A helix proline, flanked by hydrophobic side chains and lying a turn away from a pair of acidic ones, marked the centre of the site on this target, a bacterial ABM domain-containing protein. The binder was a 112-residue nanobody, numbered here sequentially along its chain rather than by an antibody scheme. All structures and binding effects below came from computation, not from measurement.

Target sequence: MSVRVTLNCQVKPDQFQTLLPFLEDNLPNVRGFKGNMQVKVLFDEKNNEMFLDEEWLTLESHQAYLNFIEQNGILEELGSFLLAPPTIKYFDKVEI

Starting nanobody: EVQLVESGGGLVQAGGSLRLSCVASGIIVSKRVLAWYRQPPGNERDWVATIFKKHIRYADSVKGRFTVSRDNAKNTLYLQMNSLEPEDTATYYCWDHRSEIWGQGTLVTVSS

The two are predicted to dock like this:
Amino acid sequence: MSVRVTLNCQVKPDQFQTLLPFLEDNLPNVRGFKGNMQVKVLFDEKNNEMFLDEEWLTLESHQAYLNFIEQNGILEELGSFLLAPPTIKYFDKVEI
Amino acid sequence: EVQLVESGGGLVQAGGSLRLSCVASGIIVSKRVLAWYRQPPGNERDWVATIFKKHIRYADSVKGRFTVSRDNAKNTLYLQMNSLEPEDTATYYCWDHRSEIWGQGTLVTVSS
């Protein structure tokens, strides 16, 4: 059973347009990482909030990805666009 | 110490072209998220364009007329502005996201 992963990110004022090229450069790395099944990027302009909606084969595969981007500095760079660390949540899919 | 120095501004007729330069020190332009902003007289700064590696984004108001490029050997960011309009009159700034440093700006005046 795959895992839904959500990241809620409060973007620094007026920085979403500067964040986009960084995301575009890094999306192939996410999508090519073992266990990634999907990544979607959503933005609420009114509240300046970015939402990353992801699907991963397992919780462990996403945790391995987080460790990878922590080690290579990508997580820190992402954080430099944000007012606070992302809120990360894990969900199991409910078939209804 | 991050420093950004813009140049190339001036007076130009509507329909004309101008190339702005931003010479950087204390950073490597090919490794940074860099942006151009502009401040029209008496108004707030407006985002113009952002570059990171091969990825470039433009404000709708300049898309198709302005082009961002860089020369890594000179550690310099460029803004090529074509088909200039009086509404493009502003002080143009380059900006380094990570340091949050702005250049001093270069004034562009487009006459009708």

That proline, P21, was surrounded in the starting model by the binder's CDR2 residues T50, F52, H55 and R57. Beside it, binder K53 and R57 formed salt bridges with target D25 and E24, respectively. Framework W47 rested on target Q17, and V33 in CDR1 spanned target T18 and F81. In CDR3, W95 lay against target Q15 and T18, H97 met S80 and F81, R98 paired with E76 and E77, and E100 paired with K12. Each variant was made from, and compared with, the best design so far, called the reference.

A35Q, in CDR1, was predicted to be strongly deleterious. The alanine had only grazed target T18, and with glutamine the nanobody could not be placed reliably on the target. The longer side chain may have needed more room than this spot offered.

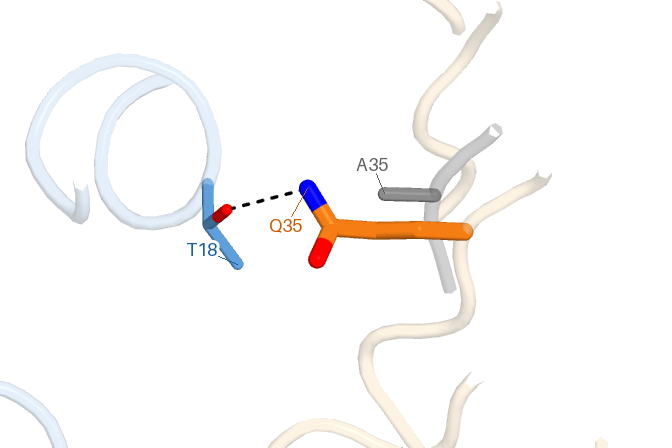
A35Q beside target T18, with the old side chain in gray, the new one in orange and the target in blue. The close-ups each come from a single predicted structure, whose polar contacts are dashed; a bond that most other predictions lack is treated as absent in the text.

F52M, in CDR2, was predicted to be highly deleterious. The phenylalanine ring had lain against target P21, F22 and D25, whereas the methionine variant had no dependable binding geometry. Methionine is hydrophobic but flexible, which suggested that the flat, rigid shape of the ring mattered.

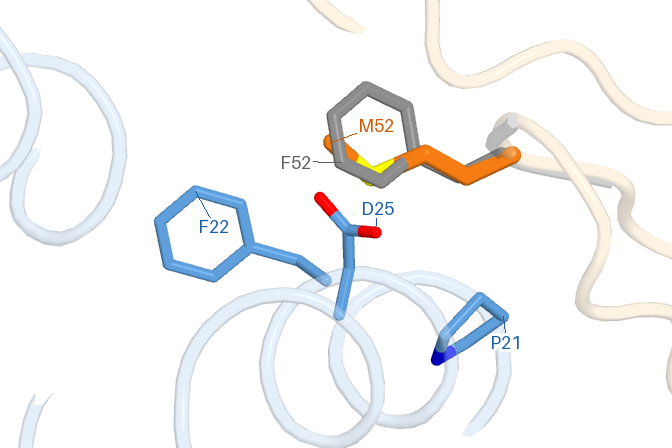
F52M with target P21, F22 and D25.

The CDR2 charge reversal R57E was predicted to be deleterious. Glutamate kept the arginine's contacts with target L20 and P21, but the salt bridge to E24 gave way to negative charges at close range. Exchanging attraction for repulsion was the likely cost.

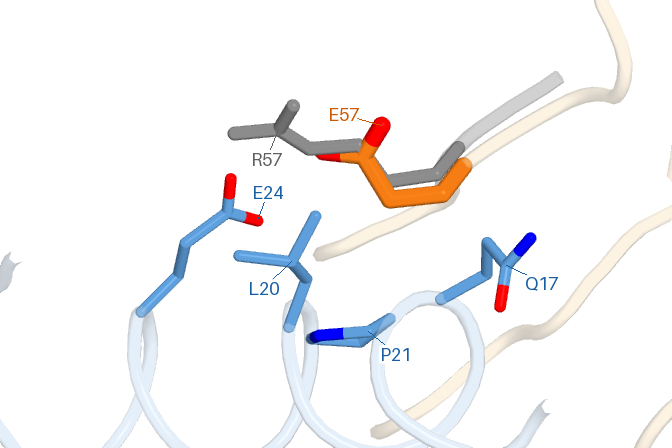
R57E with target Q17, L20, P21 and E24.

A35N was predicted to be beneficial, and this variant became the reference. Asparagine settled against target T18, which alanine had hardly reached, while binder V33 and W95 lost their contacts with that threonine. An amide one carbon shorter than glutamine plausibly filled the space without crowding it, and its polarity may have suited the neighbouring threonine, although no hydrogen bond to the target was seen.

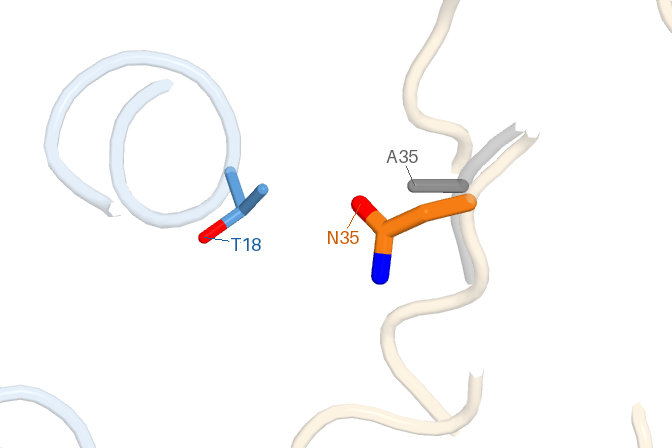
A35N next to target T18.

On the A35N background, the CDR2 mutation T50I was predicted to be severely deleterious. Threonine had fitted against target T18 and P21, and isoleucine left the complex without a trustworthy model. Both side chains branch at the beta carbon, so the added bulk or the missing hydroxyl may have been responsible; this variant could not separate them.

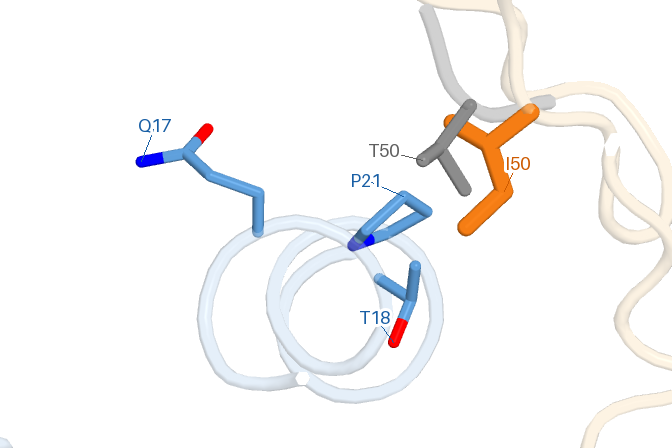
T50I with target Q17, T18 and P21.

For F52V, the predicted effect was strongly deleterious. With the ring gone from target P21, F22 and D25, no convincing arrangement of the complex emerged. Valine was probably too short to cover that surface, and as with methionine, hydrophobic character alone did not seem sufficient.

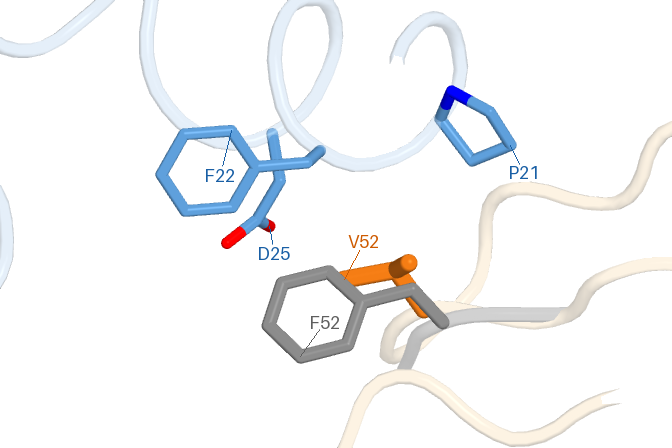
F52V alongside target P21, F22 and D25.

R98T, in CDR3, was predicted to be deleterious. Arginine had formed salt bridges with target E76 and E77, while threonine merely brushed E77. A short, uncharged side chain presumably lacked both the reach and the charge to engage this acidic patch.

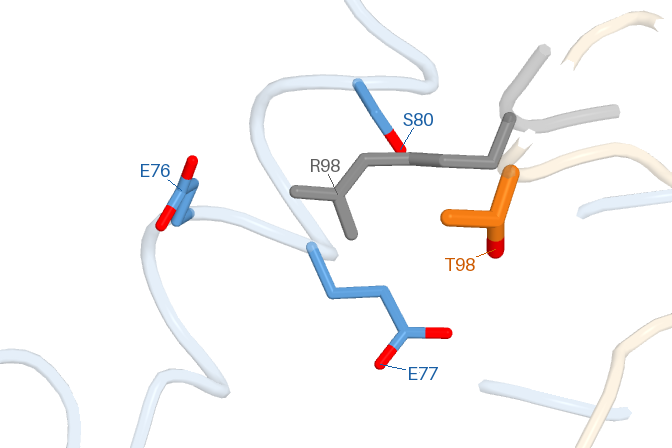
R98T with target E76, E77 and S80.

N35L was predicted to be highly deleterious, so asparagine stayed. It had rested on target T18, whereas the leucine variant could not be positioned with any certainty. Leucine branches at the same point as asparagine but is bulkier and nonpolar. Together with the glutamine result, this pointed to a tight space best served by a compact polar group.

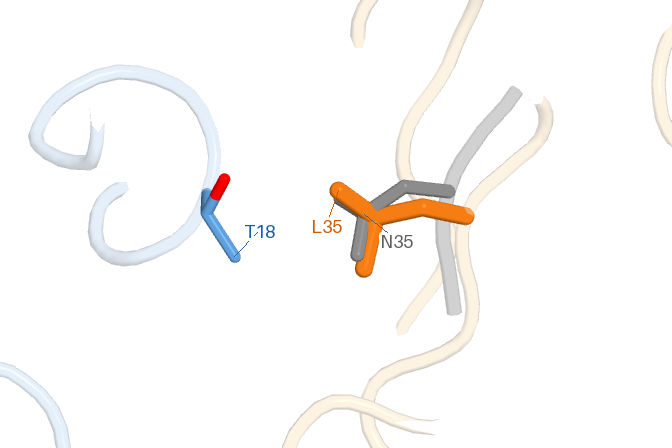
N35L beside target T18.

The prediction for R57D was strongly deleterious. Arginine had lain along target L20 and P21 and paired with E24; with aspartate, no reliable binding mode was found. Like glutamate, it would bring a negative charge toward E24, and being shorter it might also forfeit the nonpolar contacts that glutamate had kept, which could explain the larger penalty.

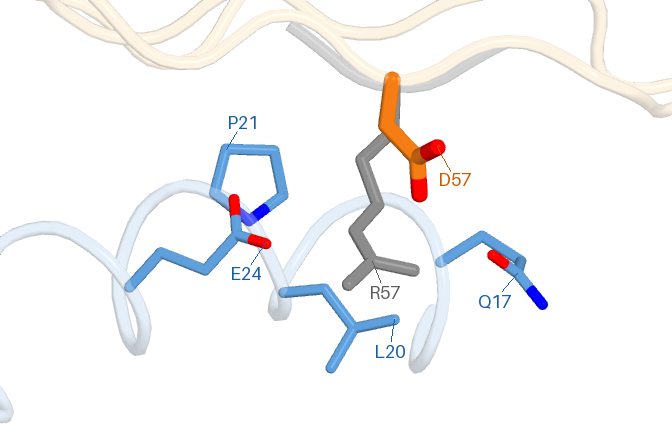
R57D laid onto the earlier design's pose, with target Q17, L20, P21 and E24.

H97R, in CDR3, was predicted to be deleterious. Histidine had hydrogen-bonded to target S80 and sat against S80 and F81. Arginine still touched F81 and made a hydrogen bond to the S80 backbone, but it also extended to target Q15 and K12. Placing its positive charge next to that lysine, along with losing the close fit on S80, probably outweighed the new contacts.

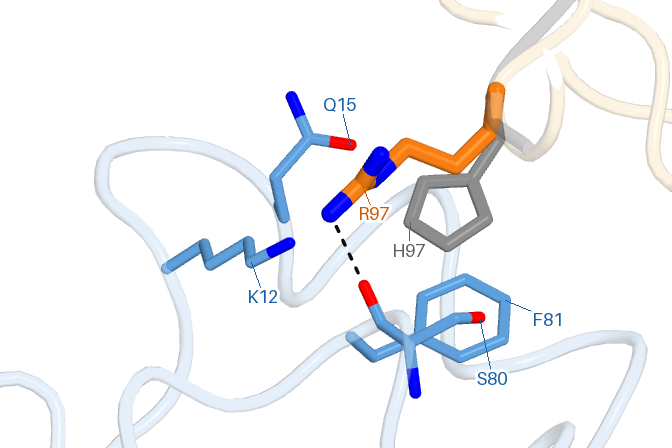
H97R among target K12, Q15, S80 and F81.

H97F was predicted to have a strongly deleterious effect. Phenylalanine contacted target Q15, S80 and F81, but its ring could not supply histidine's hydrogen bond to S80. Elsewhere, binder Y37 gained a hydrogen bond to target Q15, and binder N35 came away from T18. An aromatic ring alone appeared inadequate, though the rearrangement nearby may have shared the blame.

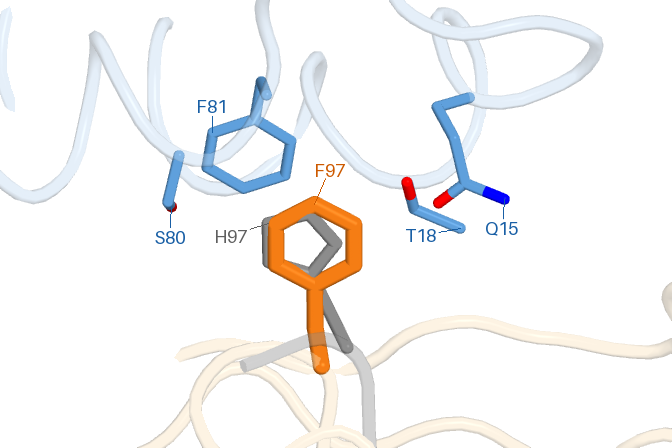
H97F with target Q15, T18, S80 and F81.

W95Q, in CDR3, was predicted to be beneficial, making A35N+W95Q the reference. Tryptophan had leaned on target Q15, while glutamine made no persistent contact with the target. Meanwhile, binder W47 gained a contact with target T18. Removing the large ring may have let the neighbouring surface seat better, but the contacts did not clearly explain the gain.

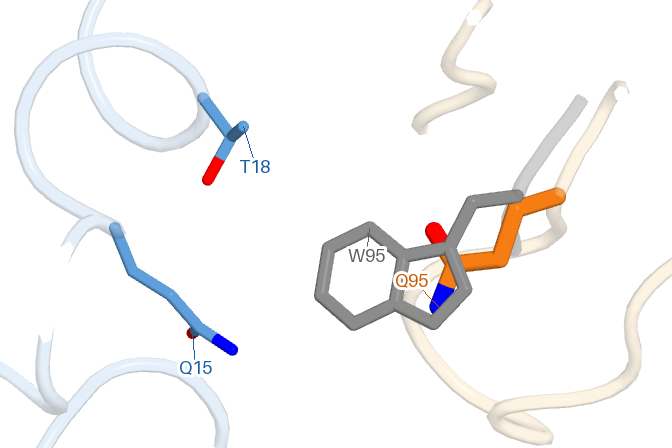
W95Q near target Q15 and T18.

Made from A35N+W95Q, F52H was predicted to be deleterious. Histidine preserved the contacts with target P21, F22 and D25 and even added a hydrogen bond to D25, so the contacts alone gave no reason for the decline. A smaller, more polar ring may have been a poorer partner for the nonpolar faces of P21 and F22.

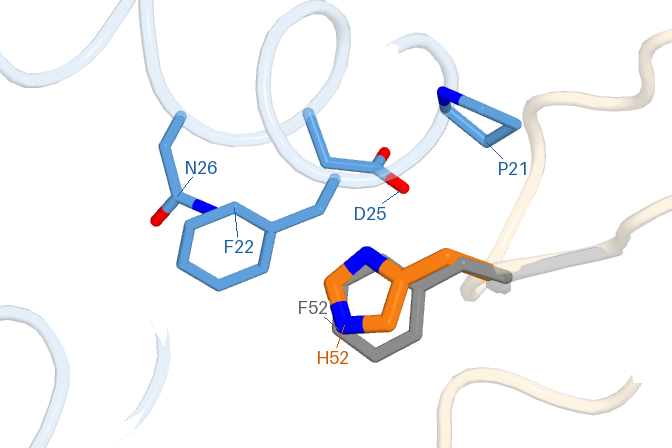
F52H with target P21, F22, D25 and N26.

With F52W, the prediction was severely deleterious. Tryptophan also retained the contacts with target P21, F22 and D25 and hydrogen-bonded to D25, again leaving no obvious loss. Its larger ring system possibly fitted the surface less well. Across the mutations at this position, the site seemed to prefer the particular size, flatness and nonpolar character of phenylalanine.

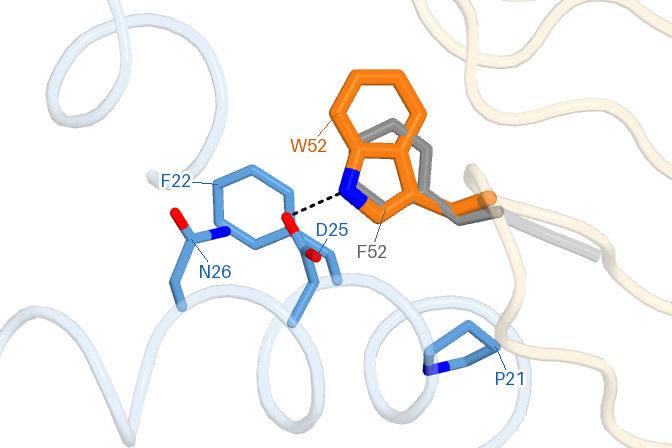
F52W alongside target P21, F22, D25 and N26.

H97V was predicted to be highly deleterious. In this reference, histidine hydrogen-bonded to the backbone and side chain of target S80 and lay against S80 and F81. Valine held on to F81 only. Binder E100 picked up a salt bridge with target K12, as in the starting model, but this apparently could not offset letting go of S80.

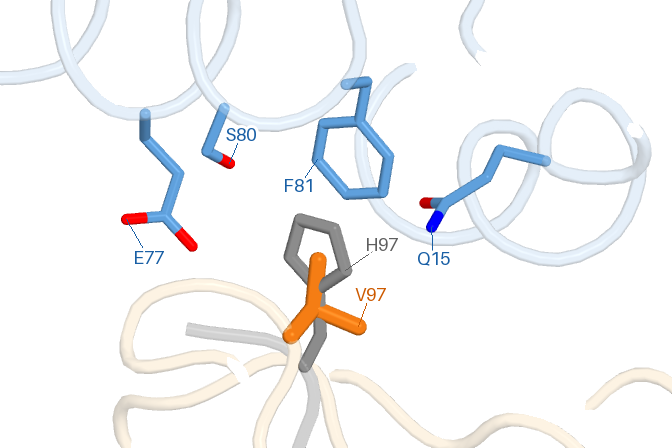
H97V with target Q15, E77, S80 and F81.

A strongly deleterious effect was predicted for H97T. The pattern matched valine: contact with target F81 survived, the interactions with S80 vanished, and binder E100 paired with target K12. Threonine has a hydroxyl, but on so short a side chain it probably could not reach the serine as the histidine ring had.

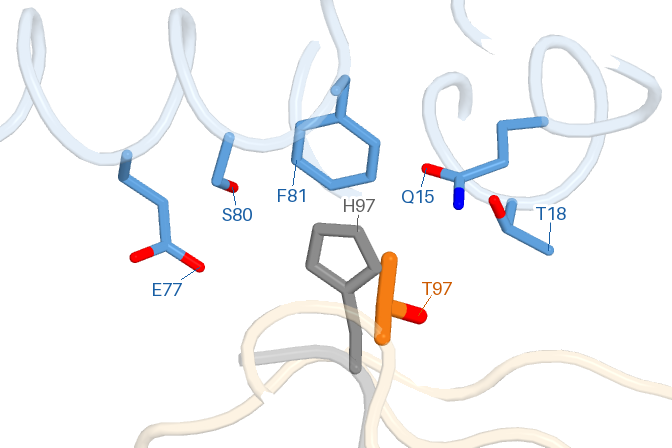
H97T among target Q15, T18, E77, S80 and F81.

R98G was predicted to be deleterious. Arginine had rested on target E76 and S80 and formed salt bridges with E76 and E77, while glycine kept no lasting contact. Glycine might also have loosened the loop, but the similar outcome with threonine made the loss of a long, positive side chain the simpler explanation.

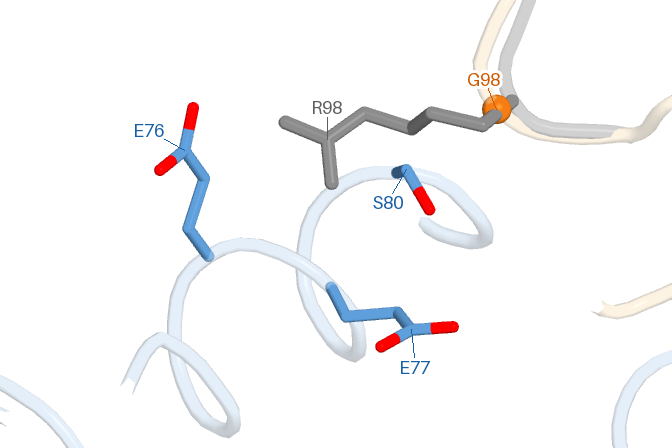
R98G near target E76, E77 and S80.

H55N, in CDR2, was predicted to be neutral, and the reference kept its histidine. Asparagine maintained the contacts with target P21 and E24 but gave up those with D25, including a hydrogen bond. That bond seemed to contribute little, perhaps because binder F52 and K53 already engaged the same aspartate.

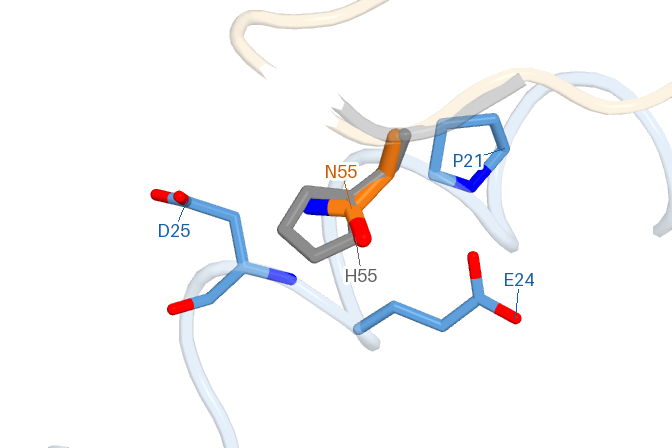
H55N with target P21, E24 and D25.

For K53I, in CDR2, the predicted effect was deleterious. Isoleucine still touched target D25 but could not reproduce lysine's salt bridge. The value of this position therefore appeared to lie in its positive charge, since a hydrocarbon offers little to a carboxylate.

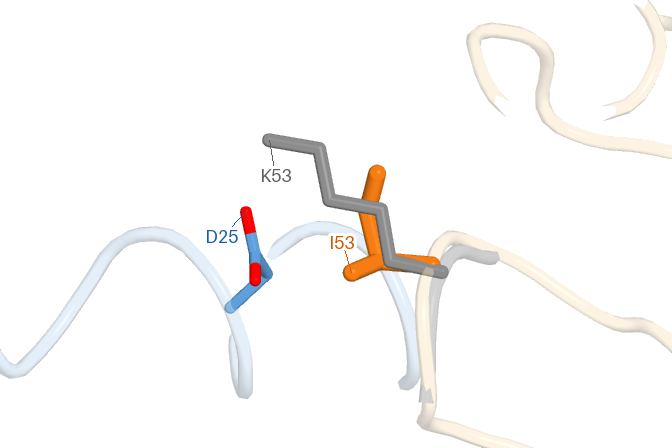
K53I beside target D25.

The best design overall was A35N+W95Q, which was predicted to be a large improvement on the starting nanobody and had a confidently modelled interface.

Final nanobody: EVQLVESGGGLVQAGGSLRLSCVASGIIVSKRVLNWYRQPPGNERDWVATIFKKHIRYADSVKGRFTVSRDNAKNTLYLQMNSLEPEDTATYYCQDHRSEIWGQGTLVTVSS

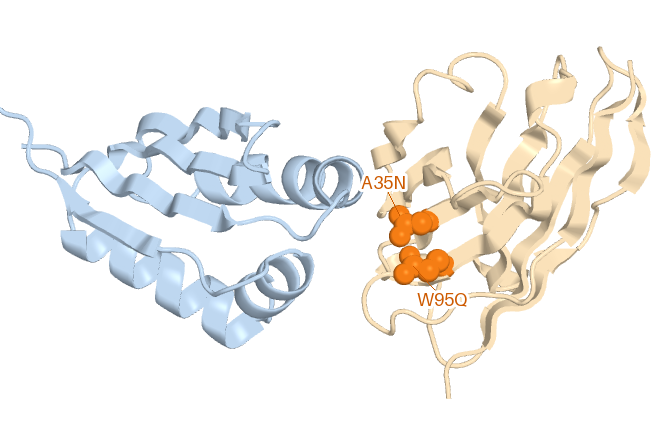
The whole final complex, with the target in pale blue, the binder in pale orange and the side chains of A35N+W95Q as orange spheres.

The predictions favored a binder that fitted closely around target T18 and P21 and met the nearby acids with positive charge. Binder position 52 did best with phenylalanine against target P21, F22 and D25. Long basic side chains were preferred at binder K53, R57 and R98, facing target D25, E24 and the E76/E77 pair, respectively. Binder position 97 called for histidine, which combined hydrogen bonding to target S80 with a close fit on S80 and F81. Near target T18, the preferred binder residues were threonine at 50, asparagine at 35 and, with that asparagine present, glutamine rather than tryptophan at 95. Binder V33 and W47 supplied further contacts but were not varied, and position 55 accepted either histidine or asparagine.

The predictions disfavored bulkier residues at binder positions 35 and 50, aliphatic chains or differently sized rings at 52, acids at 57, and loss of the positive charge at 53 or 98. At 97, they weighed most heavily against side chains that dropped the hydrogen bonding to target S80, and less heavily against an arginine that reached target K12. Throughout, the modelled binding appeared to reward matching shape and charge more than an extra hydrogen bond or a larger side chain.